Redesigning a minibinder against a restriction endonuclease subunit S

The target is restriction endonuclease subunit S from Gammaproteobacteria, possibly a single domain of it.

Target sequence: MVPNGWVKSKISDIANIAVGRDLKEGSYSENENDNFPFPVYSNTVSARGLYGFYNFAEYSNEAVTVVGRGIGIGTAFSRKEPFGAIGRLLVLEPKNNAFDVVYFENYINNYLRVHHENGAIPQLPGASIAKYDVVLPPLLEQQKIAKILSTWDRRLA

Starting binder sequence: VTAQEVIEALRSARDSDDEDGEELIAVVAERIDEVSETATREEQSEIGRELFLFLFALAARRQ

Co-folded model of the target and the binder:
């Protein structure tokens, strides 16, 4: 049963969903510098998916990226700074401030736990994640939870 | 206090009808500080998971 004030939605109703494109090699540097300040993320879990850096902001809004293939499939990472995404990494941008990105990262990783069903090498297409049902508290509650998790993350580290 | 004890406390608090979450959050925070230097990577991850699930359950009960 959905608690009062909570919203049950499909991910497609609360997020704009994109997939990471091929690497734009002419705009890419392996190392961060003044000309290449925007992180580029791939489907790896190590270093939160960091692959390199772009000279342009492919995605300027906060988002949650979700690993779409490989061993770490379904792993979510919040992105609070402009970034790029490659390798069909899933990019979930909030619609109308529907979710806090830190909250939603933790929701996906700890509660939703996205599963894959296709083939010998699992993949999570954008159309598949779009259909998942989620239950969200009001944004203010999400923000309170996110703040506590961020504070305790620092203490655990 | 061990990481496993923190994990078990969070699980117990999640499963109880106790609605006084503010006091428990403070107590667990003090214990996490104590274990943060010695917890394994797996234990740190499980603490994070159990903390989220507890906060999620607490928010649901307040509604």
């Amino acid at each position: 049963m959905v608690p009062n004030g909570w919203v049950k939605s499909k991910i497609s109703d609360i997020a704009n969903i994109a997939v990471g494109r091929d690497l734009k090699e002419g705009s890419y540097s392996e190392n961060e510098n003044d000309n290449f300040p925007f992180p580029v993320y791939s489907n790896t879990v190590s270093a939160r998916g960091l692959y390199g850096f772009y000279n342009f902001a492919e995605y300027s809004n906060e988002a949650v990226t979700v690993v779409g293939r490989g061993i770490g499939i379904g792993t979510a990472f919040s992105r609070k700074e402009p970034f790029g995404a490659i390798g069909r990494l899933l990019v979930l941008e909030p619609k109308n401030n529907a979710f806090d990105v830190v909250y939603f990262e933790n929701y996906i990783n700890n509660y939703l736990r996205v599963h894959h069903e296709n083939g010998a090498i699992p993949q999570l297409p954008g159309a598949s994640i779009a259909k998942y049902d989620v239950v969200l508290p009001p944004l203010l509650e999400q923000q309170k939870i996110a703040k506590i998790l961020s504070t305790w993350d620092r203490r655990l580290a | 206090v061990t990481a496993q004890e923190v994990i078990e406390a969070l699980r117990s608090a999640r499963d109880s009808d106790d609605e006084d979450g503010e006091e428990l959050i403070a107590v667990v925070a003090e214990r996490i500080d104590e274990v943060s230097e010695t917890a394994t990577r797996e234990e740190q991850s499980e603490i994070g998971r159990e903390l989220f699930l507890f906060l999620f359950a607490l928010a649901a009960r307040r509604q």

The structures, contacts and changes in binding described here all come from computational models; none of them has been measured in an experiment.

The first variant makes two changes to the starting design, G48R + Q63A, and is predicted to be beneficial, so both are carried forward into the baseline. Position 48 is on the binder's helix 3, where the glycine has no side chain and makes only a marginal contact with the target's N110. The arginine forms a salt bridge with the target's D153, a pairing of opposite charges that plausibly helps. Position 63 is the binder's last residue, in a loop. Its glutamine touches the target's P3, N4 and W6, whereas the alanine keeps only P3. Nearby, the binder's E22 gains a salt bridge with the target's K144, while the binder's Q44 loses a hydrogen bond to the backbone of the target's L156. Because the two changes arrive together, the gain cannot be assigned to either one.

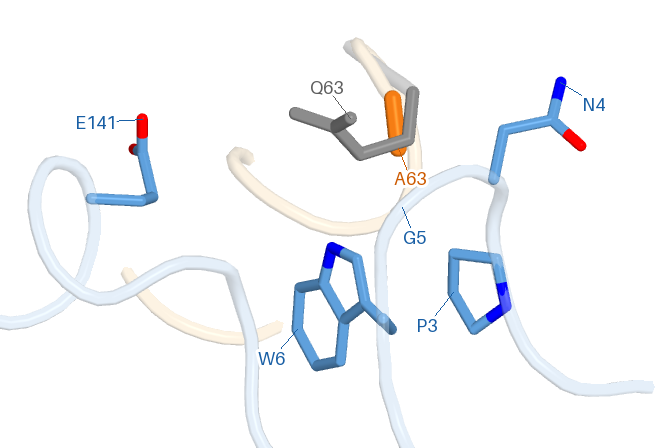
Close-up of Q63A, with the old side chain in gray, the new one in orange and the target's P3, N4, G5, W6 and E141 in blue. Only one of the repeated predictions is pictured each time, with dashes for its possible hydrogen bonds; the description keeps to bonds found in a majority of the models.

The next variant, R48Y + F52H, changes two helix 3 residues of the binder. It is predicted to be strongly deleterious, and the baseline stands. In the baseline, R48 holds its salt bridge with the target's D153, and F52 sits among the target's Y103, N106, Y107, N110, I145 and L149. For the variant, the model does not settle on a reliable binding arrangement, so there are no new contacts to interpret. The pair removes a positive charge and replaces a large nonpolar ring with a smaller, polar one. Either loss could matter, and this variant does not separate them.

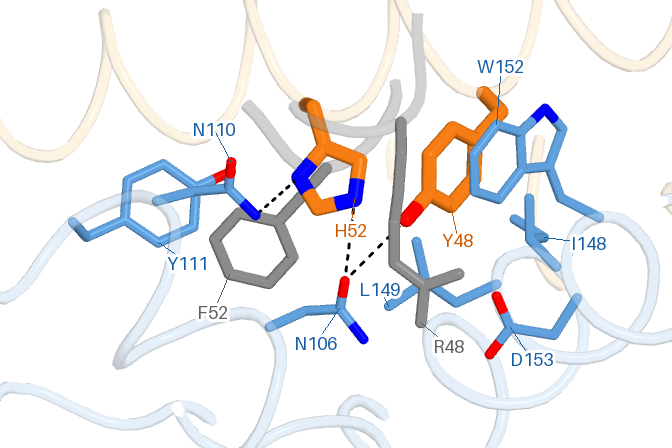
Close-up of F52H and R48Y, with the target's N106, N110, Y111, I148, L149, W152 and D153.

I32L + R49L pairs a change on the binder's helix 2 with one on helix 3. Together they are predicted to be neutral, and the baseline is kept. I32 touches the target's W152, R155 and L156, while L32 keeps only W152. R49 lies against the target's N110 but close to the like-charged R113; L49 keeps the N110 contact without that charge. The binder also loses the E22 salt bridge with the target's K144 and a hydrogen bond from the backbone of A29 to the target's R155. A plausible reading is that relief of the charge repulsion offsets some of these losses, though the pair cannot show it.

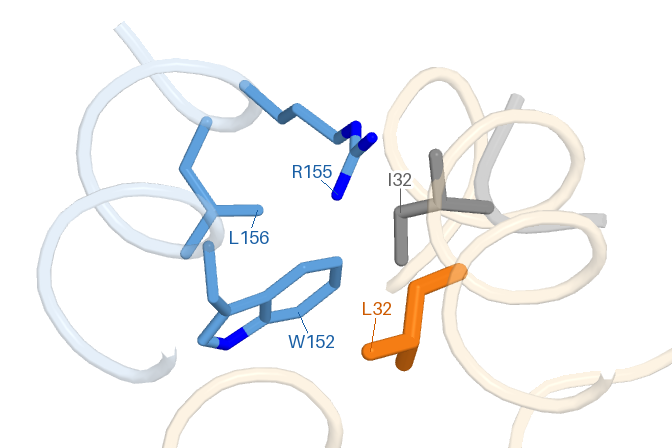
Close-up of I32L, with the target's W152, R155 and L156.

F52V alters one residue on the binder's helix 3. Computed binding goes down, and the change is not kept. Phenylalanine reaches six target residues: Y103, N106, Y107, N110, I145 and L149. Valine reaches only N106, N110 and L149. The binder's F56 picks up contacts with the target's Y103 and N106 but gives up W6, which A59 also loses. Valine is nonpolar too, so the likely problem is its size: it is too small to fill the space that the aromatic ring occupies.

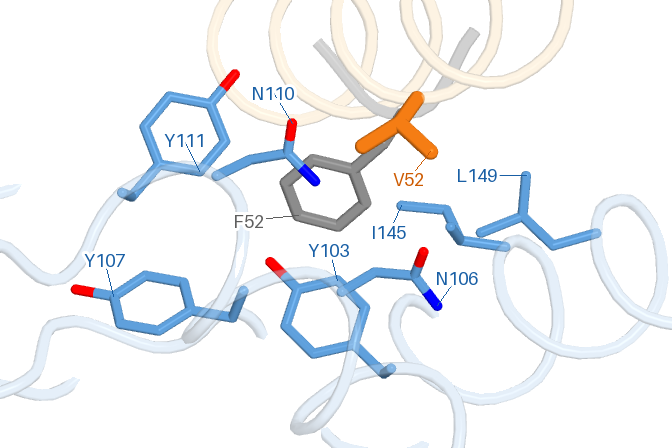
Close-up of F52V, with the target's Y103, N106, Y107, N110, Y111, I145 and L149.

With I32V + S36K, both changes fall on the binder's helix 2. The variant is predicted to be neutral, and the baseline does not move. V32 still touches the target's W152 and R155 but no longer L156. S36 rests against the target's L156; K36 instead contacts W152 and hydrogen-bonds to its backbone. The backbone hydrogen bond from the binder's A29 to the target's R155 disappears. The new lysine contacts may compensate for what is lost nearby, but with two changes made at once this remains a guess.

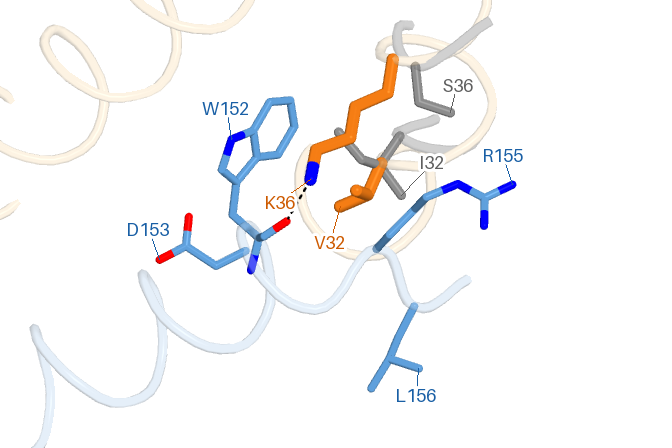
Close-up of I32V and S36K, with the target's W152, D153, R155 and L156.

A60Y places a large aromatic side chain near the end of the binder's helix 3. It is predicted to be neutral and is not adopted. A60 touches the target's W6; Y60 keeps that contact and adds P3, and the binder's neighboring A63 also comes to touch W6. These extra contacts bring no computed gain, and the contacts alone do not explain why.

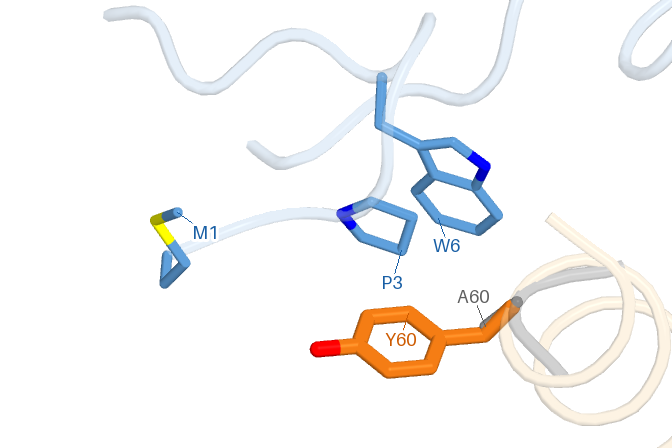
Close-up of A60Y, with the target's M1, P3 and W6.

R48H returns to the helix 3 position that gained an arginine earlier. The change is predicted to be beneficial, and H48 joins the baseline. R48 makes a salt bridge with the target's D153. H48 hydrogen-bonds to both N106 and D153 and also rests against L149. Elsewhere the binder recovers the hydrogen bond from Q44 to the backbone of the target's L156 but loses the salt bridge between E22 and the target's K144. The likely advantage is that histidine, with a ring that is both polar and flat, engages several neighbors where arginine relied on one charged partner.

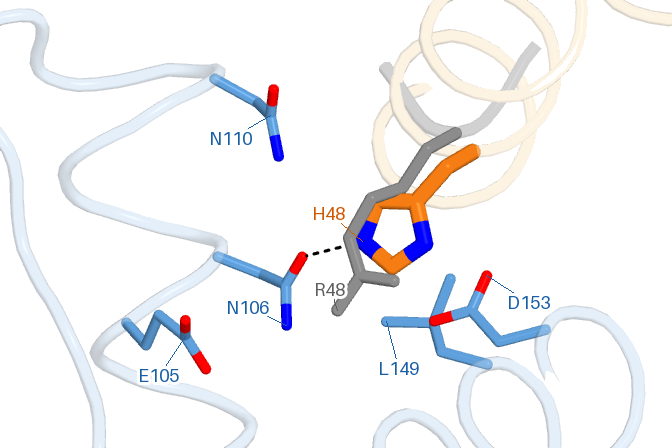
Close-up of R48H, with the target's E105, N106, N110, L149 and D153.

Q44L, at the start of the helix 3 contact surface, is predicted to be deleterious, so glutamine remains in the baseline. Q44 makes a side-chain hydrogen bond to the backbone of the target's L156. Leucine cannot make that bond and has only a marginal contact with the same residue. The binder's S36 and I47 also lose their contacts with L156, and H48 no longer rests against D153. The missing hydrogen bond is the simplest explanation for the drop.

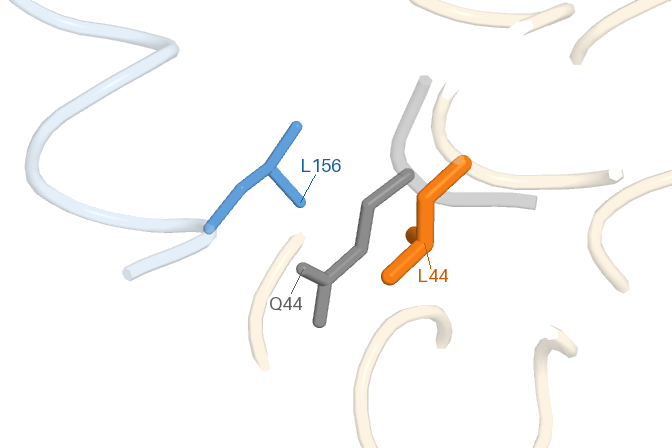
Close-up of Q44L, with the target's L156.

H48R + L51E makes two changes on the binder's helix 3. Computed binding goes down, and neither change is kept. R48 restores the salt bridge with the target's D153 and adds a hydrogen bond to the backbone of L149, but the contact with N106 is gone. L51 touches the target's L149 and W152, while E51 keeps only W152. A charged side chain probably suits that nonpolar spot poorly, although this pair does not show how much each change contributes.

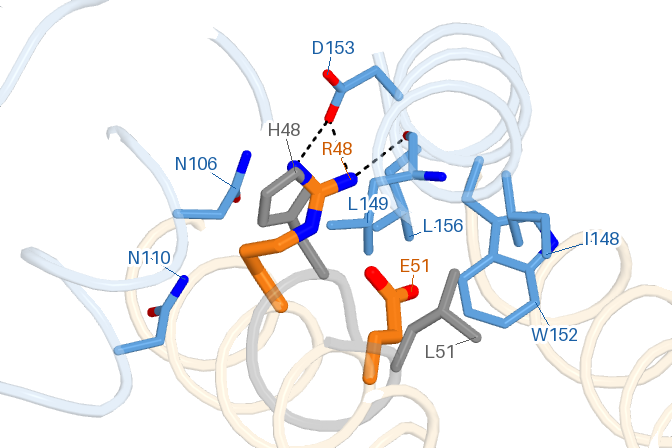
Close-up of H48R and L51E, with the target's N106, N110, I148, L149, W152, D153 and L156.

A29P sits on the binder's helix 2 and is predicted to be deleterious; the baseline keeps its alanine. The backbone of A29 makes a hydrogen bond to the target's R155. P29 loses it and is left with only a slight contact with that residue. Proline has no backbone N–H to offer and fits poorly within a helix, which probably accounts for the result.

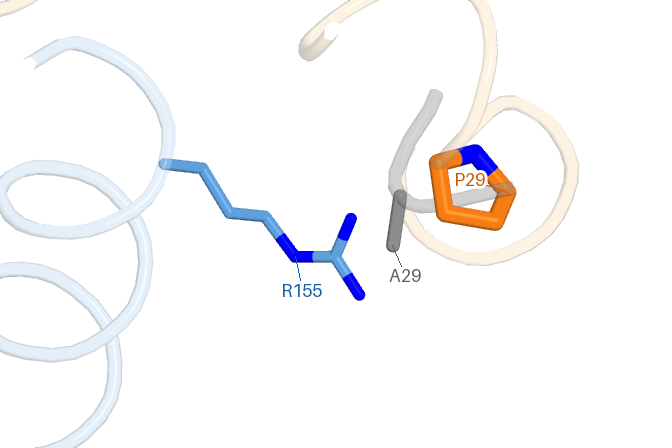
Close-up of A29P, with the target's R155.

L51E, now made alone, is predicted to be deleterious and is set aside. E51 keeps the contact with the target's W152, loses L149, and lies close to D153, which carries the same negative charge. The binder's D33 also loses its salt bridge with the target's R155. This shows that the glutamate is enough by itself to lower computed binding, most likely because it brings a charge to a nonpolar contact beside an acidic residue.

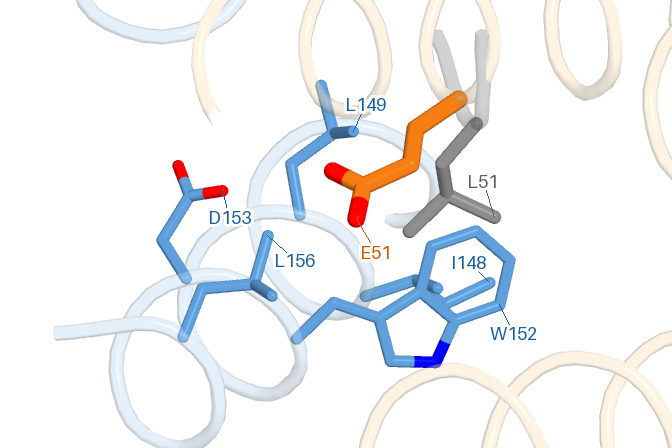
Close-up of L51E, with the target's I148, L149, W152, D153 and L156.

I47Q, also on the binder's helix 3, is predicted to be strongly deleterious, and isoleucine stays. I47 touches the target's W152 and L156; Q47 touches only W152. The whole binder also shifts on the target, and the hydrogen bonds that A29 and Q44 make to the target's R155 and L156 are lost. A polar side chain is probably a poor substitute in this nonpolar contact, though the shift makes it hard to trace the effect to one interaction.

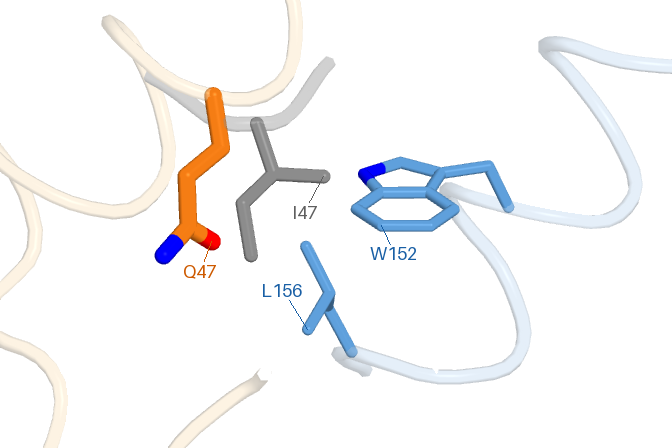
Close-up of I47Q, with the target's W152 and L156.

I47F tests a larger nonpolar side chain at the same position. Computed binding goes down, and the baseline is unchanged. F47 still contacts the target's W152 but not L156. The binder's Q44 loses its hydrogen bond to the backbone of L156, and H48 loses its contacts with L149 and D153. Since phenylalanine is nonpolar, its bulk is the more likely cause, perhaps by disturbing these neighbors.

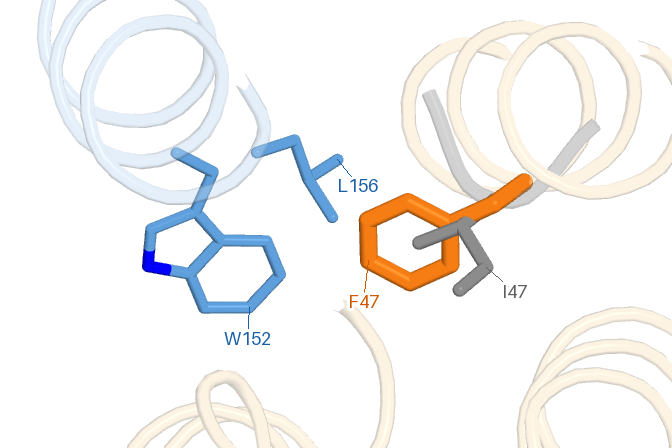
Close-up of I47F, with the target's W152 and L156.

S36V replaces a small polar residue on the binder's helix 2 with a nonpolar one. It is predicted to be deleterious, and serine is retained. V36 still touches the target's L156, so the direct contact does not explain the drop. Around it, the hydrogen bonds from the binder's A29 and Q44 to the target disappear, and I47 loses L156. The A29 bond was also lost in the neutral variant with K36, so that loss alone is an unconvincing cause; the wider disturbance is a more likely one.

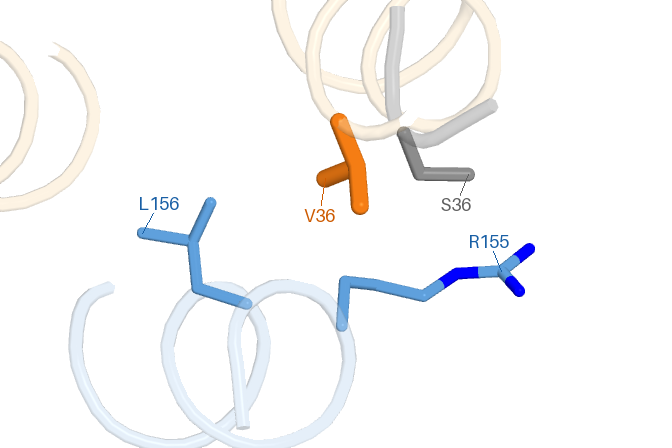
Close-up of S36V, with the target's R155 and L156.

F52Y keeps an aromatic ring on the binder's helix 3 and adds a hydroxyl group. It is predicted to be neutral, and the baseline keeps phenylalanine. Y52 retains all six target contacts of F52 and adds a hydrogen bond to Y103, while the binder's A59 loses its contact with W6. The preserved ring probably explains why nothing is lost overall.

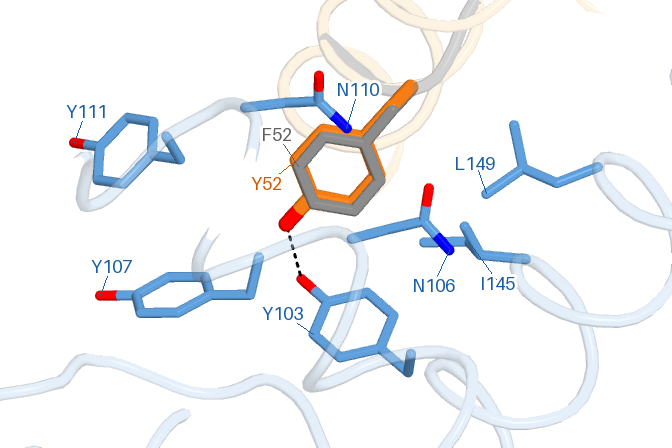
Close-up of F52Y, with the target's Y103, N106, Y107, N110, Y111, I145 and L149.

D18M + H48R combines a loop change with one on the binder's helix 3. The variant is predicted to be deleterious, and neither change is carried forward. Position 18 has no steady contact with the target before or after. R48 regains the salt bridge with the target's D153 but gives up the contacts H48 makes with N106 and L149. H48R simply reverses the earlier beneficial change, so a drop is expected from it; what D18M adds is unknown.

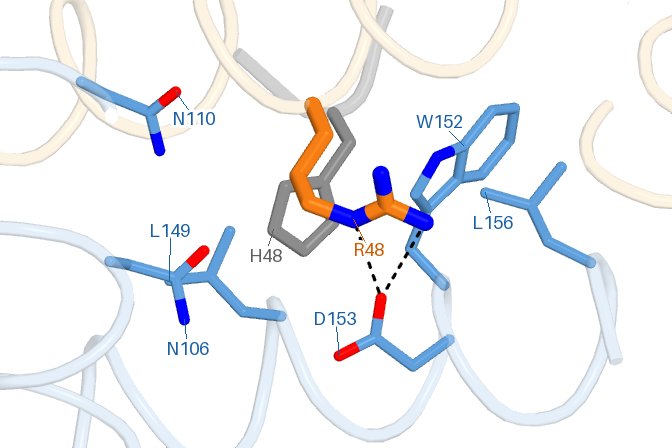
Close-up of H48R, with the target's N106, N110, L149, W152, D153 and L156.

A63N, at the end of the binder, is predicted to be deleterious, and alanine stays. A63 touches the target's P3 and N4. N63 keeps N4 only, while the binder's A60 gains contact with P3. The lost contact is small, and the contacts give no clear reason for the drop.

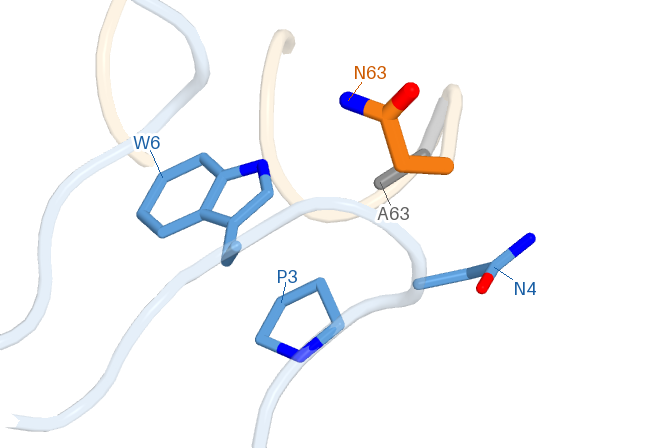
Close-up of A63N, with the target's P3, N4 and W6.

I32D puts a negative charge on the binder's helix 2. It is predicted to be strongly deleterious, and isoleucine remains. D32 forms a salt bridge with the target's R155 and still touches W152, but loses L156. The binder's I25 loses W152, I47 loses L156, and Q44 loses its hydrogen bond to the backbone of L156. The new salt bridge evidently does not compensate in the model, probably because a charged group replaces a nonpolar one beside W152 and L156.

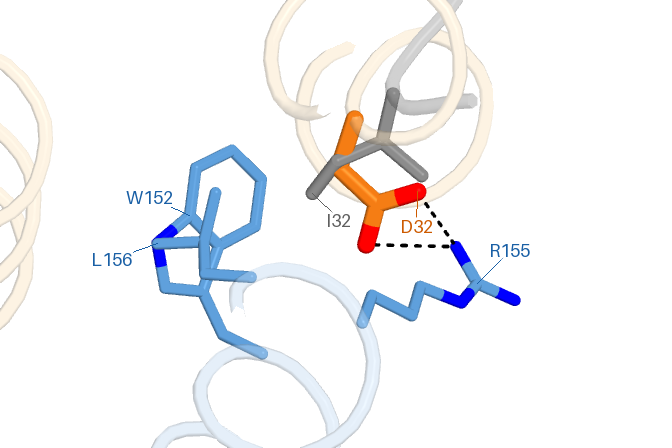
Close-up of I32D, with the target's W152, R155 and L156.

The best design overall is therefore the baseline reached with R48H. It differs from the start by G48H and Q63A, and its predicted binding is far better.

Best binder sequence: VTAQEVIEALRSARDSDDEDGEELIAVVAERIDEVSETATREEQSEIHRELFLFLFALAARRA

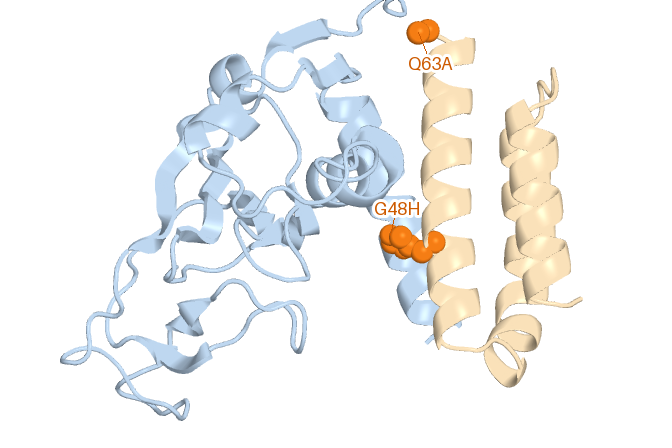
The whole final complex, with the target in pale blue, the binder in pale orange and the side chains that differ from the start as orange spheres.

What the predictions favor for this target is a two-helix surface built around its W152, L149 and L156. On the binder, position 32 wants a nonpolar side chain: leucine and valine appear only in neutral pairs, while aspartate is strongly unfavorable. Position 47 favors isoleucine over both polar glutamine and bulkier phenylalanine, and position 51 favors leucine over glutamate. Position 52 needs an aromatic ring to fill the space between the target's Y103 and L149; phenylalanine and tyrosine serve equally well, and valine falls short.

Polar groups matter at the edges. Position 48 favors histidine, then arginine, near the target's N106 and D153; tyrosine was seen only alongside F52H, so it remains unjudged. Q44 is worth keeping for its hydrogen bond to L156, and position 29 should not be proline. Position 36 accepts serine, and lysine in a neutral pair, but not valine. Near the target's P3, N4 and W6, alanine is preferred to asparagine at position 63, and a larger side chain at position 60 brings no gain. The main things to avoid are charges placed against the nonpolar center and the assumption that one new salt bridge or a few added contacts will repay what is lost around them.